# Fitting a Nanobody to Ribosomal Protein uL23

A tyrosine sits on a strand of large ribosomal subunit protein uL23, beside a leucine and near helices bearing more hydrophobic side chains. That patch was the site for a 118-residue nanobody, numbered here sequentially rather than by an antibody scheme. All the structures and outcomes below reflect a prediction model's view of the interface, with nothing measured in a lab.

Target sequence: MDINNIILYAELTEKDLNILDKHNKVVFIVNRNARKKEIKDSVEKLFNVKVEKVNTLIDSNGNKKAYIKLKKDYKAQDILSRLGLM

Starting nanobody: QVQLVETGGGLVQPGGSLKLSCAASGSISSFYLMGWYRQAPGKQRELVATMMQGLPTYDEDSVKGRFTISRDNAKNTVYLQMNSLKPEDTAVYYCNARRRDDPYYDYWGQGTQVTVSS

Structure prediction before any mutation:
């Protein structure tokens, strides 16, 4: 299985940054077939964090988005910093 | 059209160092995954190191502590710093990348030869 087969990349629209700031969530584009548990486990392993909740939707372009709420001991901003996005 | 171009290969003595570069040509700056593979004669191509956006996500056990993946976003270039080279590192090294707008399509470079020998 491809090492990046679950989490593809972090999305950084203005709306995504607002969600990060207000709700401690990071938004990833994920594999269309990825299940919520696989997404949670992958994020926890990649970033050494604990995930409180995963919500997913399919956008109008057919991309699967995952909204990852971190437990309060972890800051979503730190994930973006590790990805070199902040 | 997107094209990946590897440079920096060559002949080096055991214990030496090389730095490989992979530059994307064309109009893109949105590769989300970049990585290095290598293929020695008579062997299968193997993954060496990957980087997701700006985060190194993998390095192969035989290169741990010796090879470092990095990138320069302004130049759309990924690097592989190879230190303490061994004859076993002799291979053609290939750059691989995936773009956000076609996230399952793998782009490949033509490869650059690295030879480690006395």
């Amino acid at each position: 299985m491809d090492i990046n087969n679950i989490i593809l990349y972090a999305e950084l629209t203005e709306k995504d940054l607002n969600i990060l700031d207000k709700h401690n969530k990071v938004v990833f584009i994920v594999n269309r077939n990825a299940r919520k548990k696989e997404i949670k486990d992958s994020v926890e392993k990649l970033f050494n964090v604990k995930v409180e909740k995963v919500n997913t939707l399919i956008d109008s372009n057919g991309n699967k988005k995952a909204y990852i709420k971190l437990k309060k001991d972890y800051k979503a901003q730190d994930i973006l910093s590790r990805l070199g996005l902040m | 059209q997107v094209q990946l171009v590897e440079t920096g290969g060559g002949l080096v003595q055991p214990g030496g160092s090389l730095k490989l570069s992979c530059a994307a040509s064309g109009s893109i700056s949105s590769f989300y995954l970049m990585g290095w593979y290598r293929q020695a004669p008579g062997k299968q191509r193997e993954l060496v190191a990957t980087m997701m956006q700006g985060l190194p996500t993998y390095d192969e056990d035989s290169v741990k502590g010796r090879f470092t993946i990095s990138r320069d976003n302004a130049k759309n270039t990924v690097y592989l710093q190879m230190n303490s080279l061994k004859p076993e590192d002799t291979a053609v090294y290939y750059c691989n990348a995936r773009r956000r707008d076609d996230p399952y399509y793998d782009y490949w470079g033509q490869g650059t030869q690295v030879t480690v020998s006395s």

A script chose the edits, always in the nanobody. Each step was made on, and compared with, the best design so far, called the parent sequence.

## Step 1: Thr57Ala and Tyr104Asn

In CDR2, Thr57 grazed the target's Asn4 and Leu46. In CDR3, Tyr104 lay against target Leu8 and hydrogen-bonded to the backbone of Arg32. With both replaced, computed binding went down sharply, and the model could not place the nanobody reliably. Losing the aromatic ring seemed the likelier cause, though the edits were not separated.

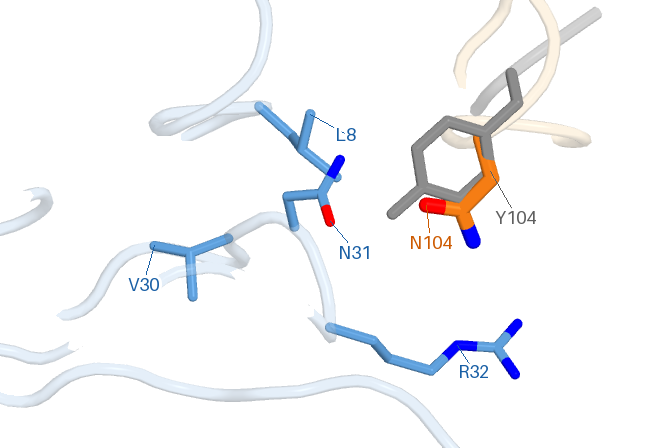
Tyr104Asn near target Leu8 and Arg32, with the old side chain gray, the new one orange and target residues blue. Throughout, dashed lines are the polar contacts of just the one model drawn; a bond that most other predictions lack is treated as absent in the text.

## Step 2: Tyr32Arg

Tyr32, in CDR1, rested on the target's Leu8 and Tyr9. Predicted binding was greatly reduced by arginine, and no dependable pose emerged. A flexible, charged chain was probably a poor substitute for a flat ring on this largely nonpolar stretch of strand.

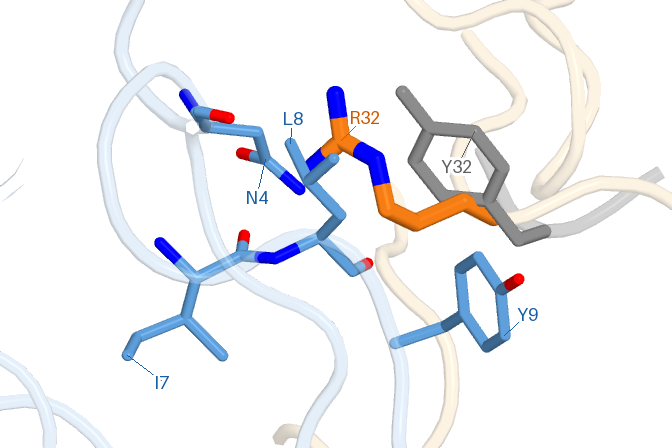
Tyr32Arg, overlaid on the parent's pose, near target Leu8 and Tyr9.

## Step 3: Leu55Ile and Tyr104Leu

Leu55, in CDR2, nestled against the target's helical residues Phe47, Arg82 and Leu83, while Tyr104 met Leu8 and Arg32. Computed binding fell steeply, leaving the pose uncertain. Both replacements were hydrophobic, but isoleucine branches closer to the backbone and leucine has no hydroxyl, so either could have spoiled the fit.

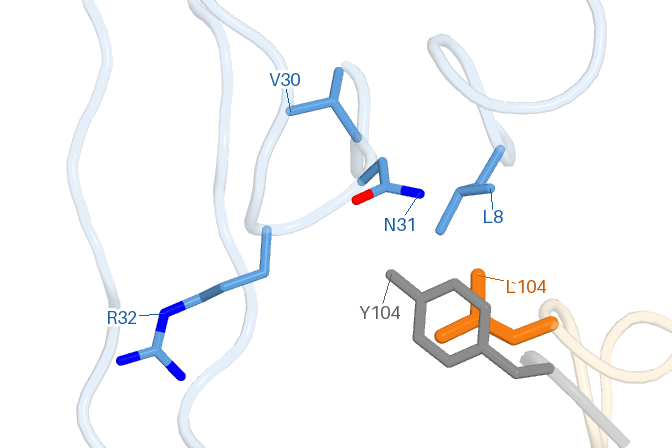
Tyr104Leu beside target Leu8, Val30, Asn31 and Arg32.

## Step 4: Tyr58Arg and Arg100Glu

CDR2's Tyr58 had no lasting contact with the target, and CDR3's Arg100 leaned on target Tyr9. The pair greatly reduced predicted binding and gave no trustworthy complex. Glutamate may have covered the tyrosine poorly, or Tyr58 may have supported its own loop.

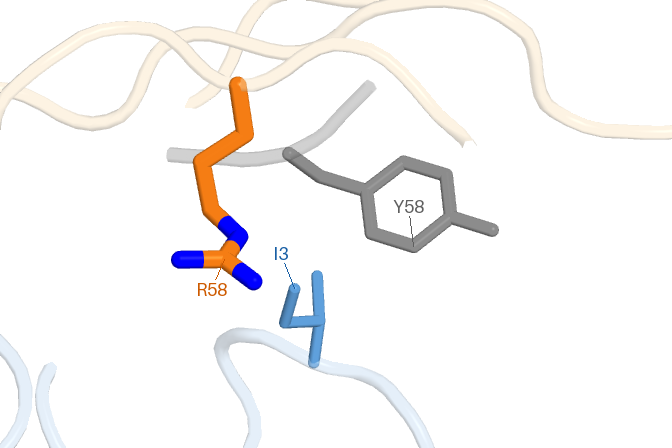
Tyr58Arg, overlaid on the parent's pose, with target Ile3.

## Step 5: Leu55Arg and Arg100Ser

These edits replaced the leucine on target Phe47, Arg82 and Leu83 and the arginine on target Tyr9. Computed binding went down. Ser100 still touched Tyr9, but Arg55 kept only Leu83. The nanobody's Gln53 lost target Leu85, and its Gly54 lost a backbone hydrogen bond to Leu83. New framework contacts with target Asn4 did not compensate, perhaps because CDR2 had loosened on the helices.

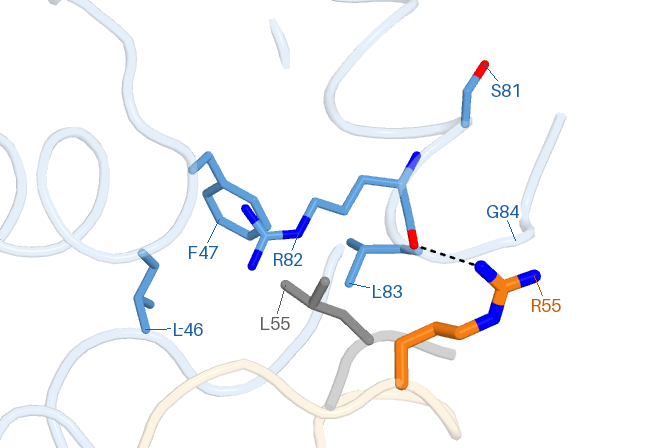
Leu55Arg among target Phe47, Arg82 and Leu83.

## Step 6: Leu55Trp

Here Leu55 alone changed, at its seat on target Phe47, Arg82 and Leu83. Predicted binding was much reduced, with no settled pose. Tryptophan is hydrophobic too, so its bulk and shape were the probable obstacles.

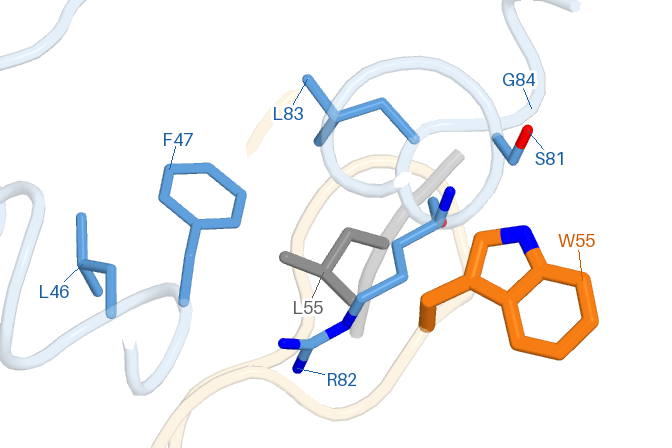
Leu55Trp with target Leu46, Phe47, Arg82 and Leu83.

## Step 7: Tyr104Lys

Lysine replaced the ring that touched target Leu8 and bonded to the Arg32 backbone. Computed binding dropped. Lys104 found no steady partner, although the nanobody's Met52 picked up target Phe47. Lysine had the length, but apparently not the flat surface and fixed polar tip that suited this spot.

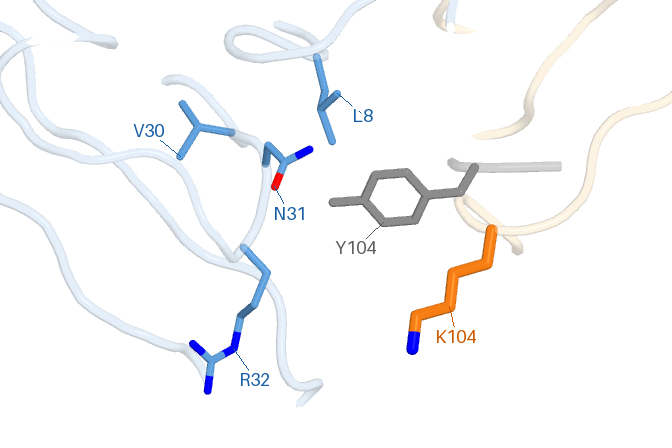
Tyr104Lys near target Leu8 and Arg32.

## Step 8: Gly54Tyr and Thr57Lys

Gly54 made a backbone-to-backbone hydrogen bond with target Leu83, and Thr57 only brushed target Asn4 and Leu46. Predicted binding was improved, and this design became the parent sequence.

Tyr54 kept the backbone bond and laid its ring over target Leu83, Gly84 and Leu85. Lys57 reached target Ile3 and Leu46, presumably using the hydrocarbon part of its chain. In CDR3, Pro103 gained target Ile29 and Asn63. Longer side chains seemed to have covered unused surface, but neither edit could be credited alone.

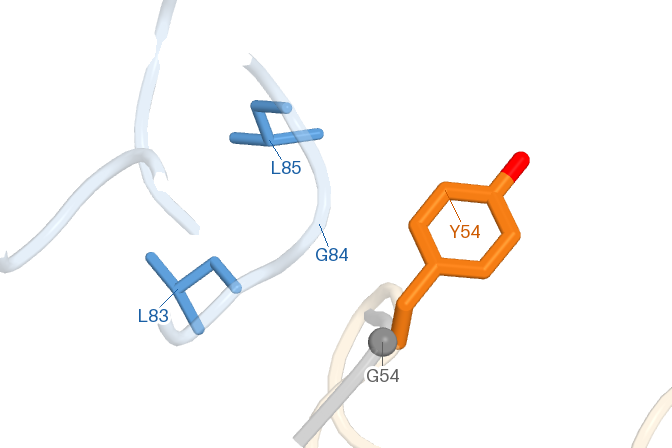
Gly54Tyr alongside target Leu83, Gly84 and Leu85.

## Step 9: Gln53Asn and Tyr104Asn

In CDR2 of the new parent, Gln53 touched target Tyr9, Ala10 and Leu85 and hydrogen-bonded to the Ala10 backbone. Tyr104 now met target Leu8, Asn31, Arg32 and Asn63, bonding to the backbones of Val30 and Lys64. Computed binding plunged, and the pose became unreliable. Asparagine is shorter than either residue and may have fallen short of those backbone partners.

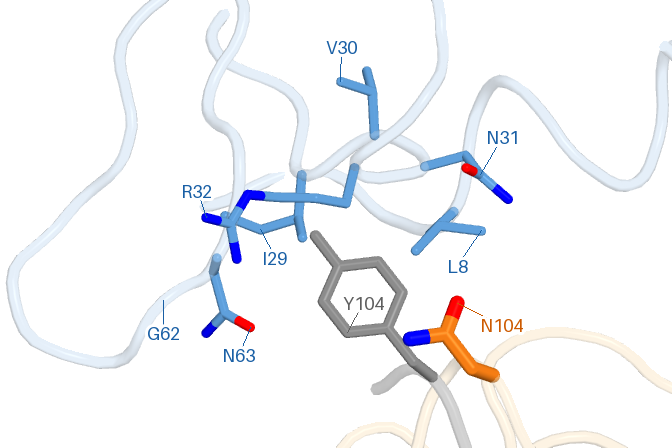
Tyr104Asn amid target Leu8, Val30, Asn31, Arg32 and Asn63.

## Step 10: Tyr104Trp

A larger ring replaced Tyr104 in its niche between target Leu8, Asn31, Arg32 and Asn63. This reduced predicted binding. Trp104 touched target Asn5, Leu8 and Asn31 but made neither backbone hydrogen bond. The nanobody's Lys57, Arg98 and Pro103 also lost contacts. Aromatic character alone seemed insufficient without tyrosine's shape and hydroxyl.

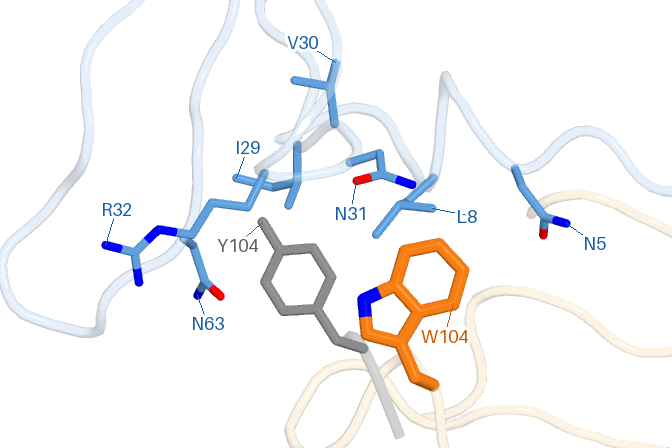
Tyr104Trp with target Asn5, Leu8 and Asn31.

## Step 11: Met52Tyr and Arg100Ile

Met52, in CDR2, lay on target Ile7 and Leu83, and Arg100 on target Tyr9. Computed binding went down by a wide margin. Yet Tyr52 added packing on target Leu8 and Leu46 and hydrogen bonds to the backbone from Ile7 to Tyr9, while Ile100 kept Tyr9. Elsewhere, Gln53 lost packing on target Ala10, and Pro103 traded target Ile29 and Asn63 for Tyr9. The contacts did not readily explain so large a fall.

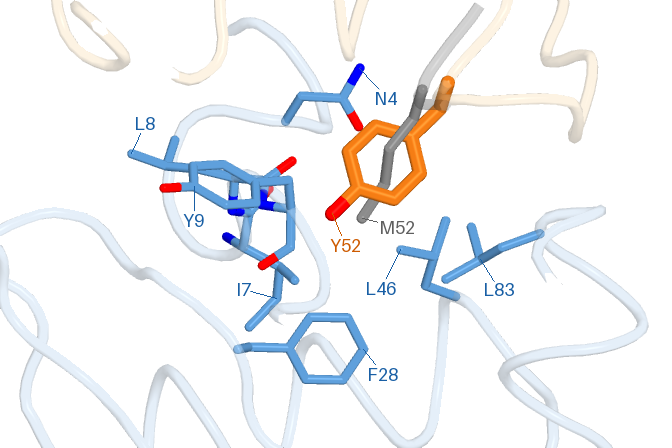
Met52Tyr among target Ile7, Leu8, Tyr9, Leu46 and Leu83.

## Step 12: Tyr32Arg and Leu55Asn

Tyr32 still covered target Leu8 and Tyr9, while Leu55 in this parent touched only target Leu83. Predicted binding was severely reduced, and no convincing arrangement appeared. Arginine at 32 had done as much by itself in step 2, so little could be learned about Asn55.

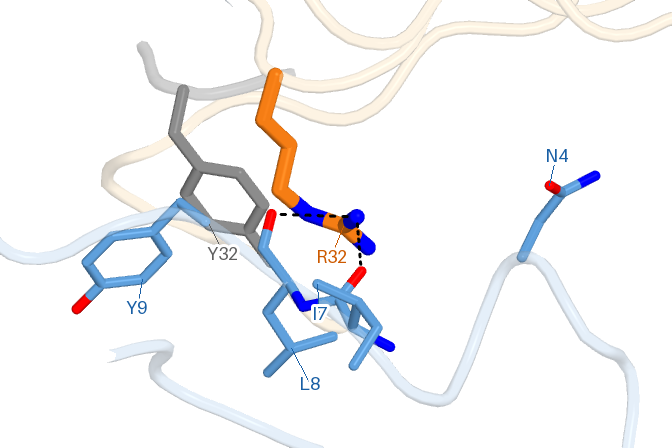
Tyr32Arg near target Ile7, Leu8 and Tyr9.

## Step 13: Tyr32Val and Tyr104Trp

Both edited tyrosines touched target Leu8, with Tyr32 also on Tyr9 and Tyr104 bonded to the Val30 and Lys64 backbones. Computed binding went far down. Val32 retained only Tyr9, and Trp104 touched target Leu8, Val30 and Asn31 without the hydrogen bonds. Tryptophan alone had cost less in step 10, suggesting that valine was too small to replace the ring at 32.

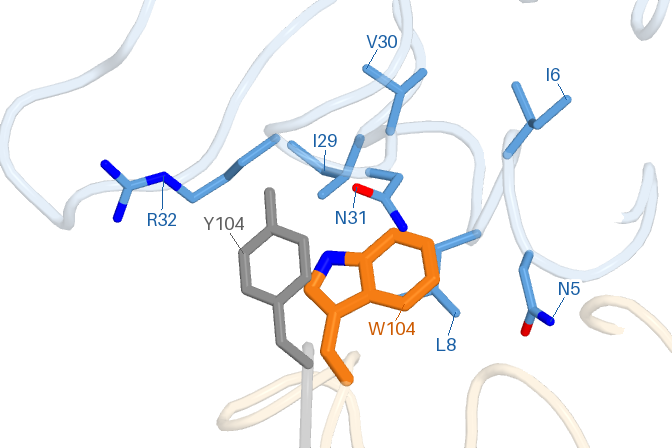
Tyr104Trp beside target Leu8, Val30 and Asn31.

## Step 14: Leu33Val

Leu33, in CDR1, sat against target Asn4. Shortening it reduced predicted binding. Val33 no longer held the target, the nanobody's Lys57 lost target Ile3, and its Arg98 lost a hydrogen bond to the Asn4 backbone. Leucine's reach probably helped steady this loop near the target's N-terminus.

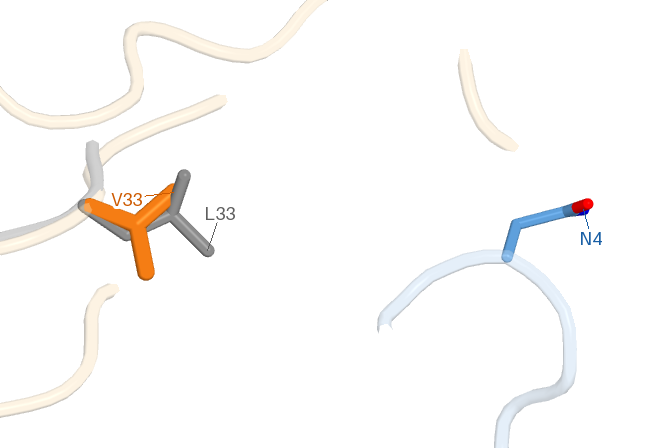
Leu33Val next to target Asn4.

## Step 15: Gln53Asn and Lys57Thr

Gln53 bridged target Tyr9, Ala10 and Leu85, and Lys57 rested on target Ile3 and Leu46. A steep drop in computed binding followed, with the placement left in doubt. The starting design had held a pose with Thr57, so suspicion fell on the shorter Asn53, though it was never tested alone.

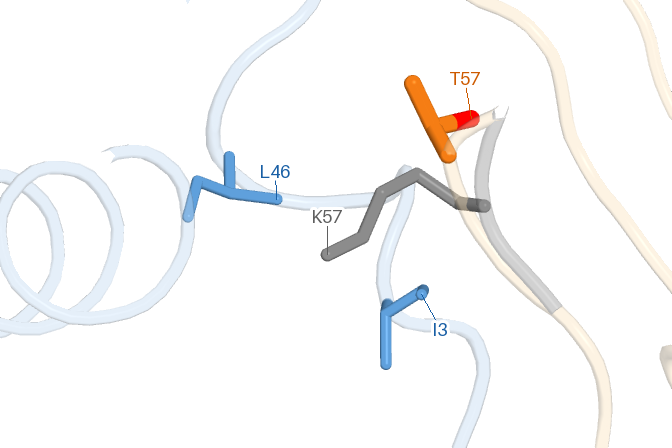
Lys57Thr, overlaid on the parent's pose, near target Ile3 and Leu46.

## Step 16: Arg100Tyr

Arg100 touched only target Tyr9. With tyrosine there, computed binding went up, and the edit was carried into the parent sequence. Tyr100 packed on Tyr9 and made a backbone hydrogen bond with it, and the nanobody's Pro103 reached Tyr9 as well. Gln53 gave up packing on target Ala10, and Tyr54 on target Leu85. A rigid ring plausibly matched the target's tyrosine better than a flexible chain had.

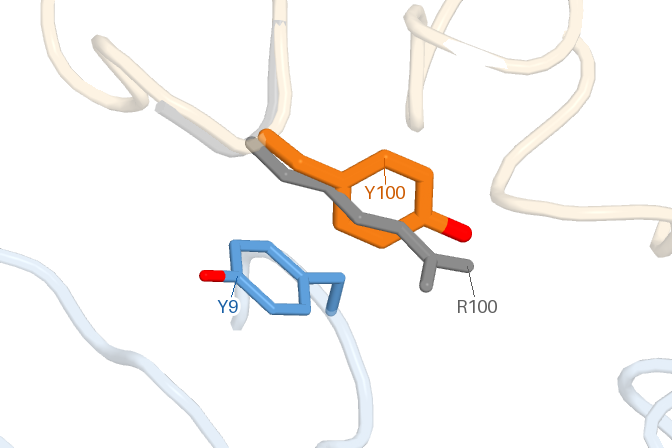
Arg100Tyr against target Tyr9.

## Step 17: Tyr32Asn and Leu55Ser

Small polar residues replaced Tyr32, on target Leu8 and Tyr9, and Leu55, on target Leu83. Predicted binding was heavily reduced, and the model settled on no clear pose. Both edits removed nonpolar surface facing hydrophobic partners, and either could have been responsible.

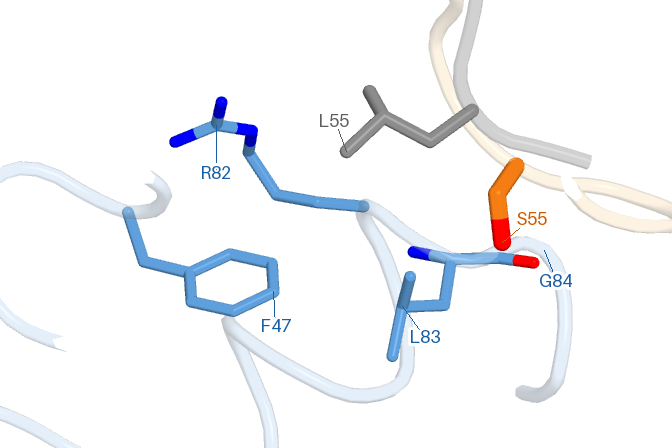
Leu55Ser, overlaid on the parent's pose, near target Phe47, Arg82 and Leu83.

## The resulting design

The best design came from step 16 and carried Gly54Tyr, Thr57Lys and Arg100Tyr. Its predicted binding was greatly improved over the start, and its interface was modelled with confidence.

Final nanobody: QVQLVETGGGLVQPGGSLKLSCAASGSISSFYLMGWYRQAPGKQRELVATMMQYLPKYDEDSVKGRFTISRDNAKNTVYLQMNSLKPEDTAVYYCNARRYDDPYYDYWGQGTQVTVSS

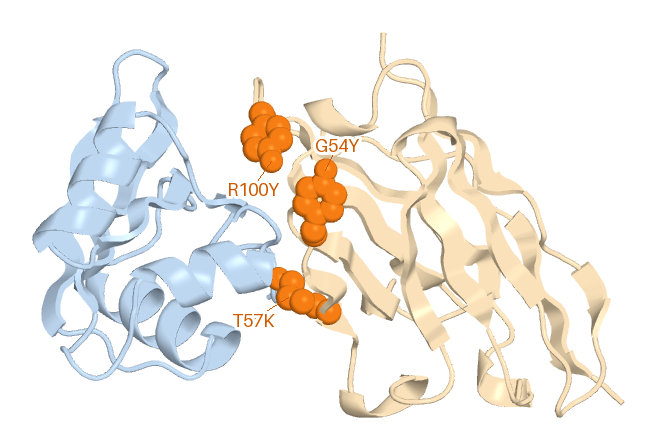
The whole final complex, with the target pale blue, the nanobody pale orange and the side chains that differ from the start as orange spheres.

## What this target wants

On the target's Leu8 and Tyr9, the predictions favored tyrosines at nanobody positions 32, 100 and 104. Tyr104 also bonded to the backbones of target Val30 and Lys64, and neither lysine nor tryptophan matched it.

Around target Leu83, they favored Met52, Tyr54 with its backbone bond, and the moderate hydrophobic bulk of Leu55, with Gln53 reaching the target's Ala10 backbone. Near the target's N-terminus they favored reach: Leu33 touched Asn4, while Arg98 and Lys57 hydrogen-bonded to it. The evidence for 52, 53, 54 and 57 came only from paired edits.

The predictions argued against small or charged residues at 32, any tested replacement of Leu55 or Tyr104, and shortening Leu33 or, less certainly, Gln53. They rewarded fuller coverage of the surface when the bonds to the target's backbone stayed in place.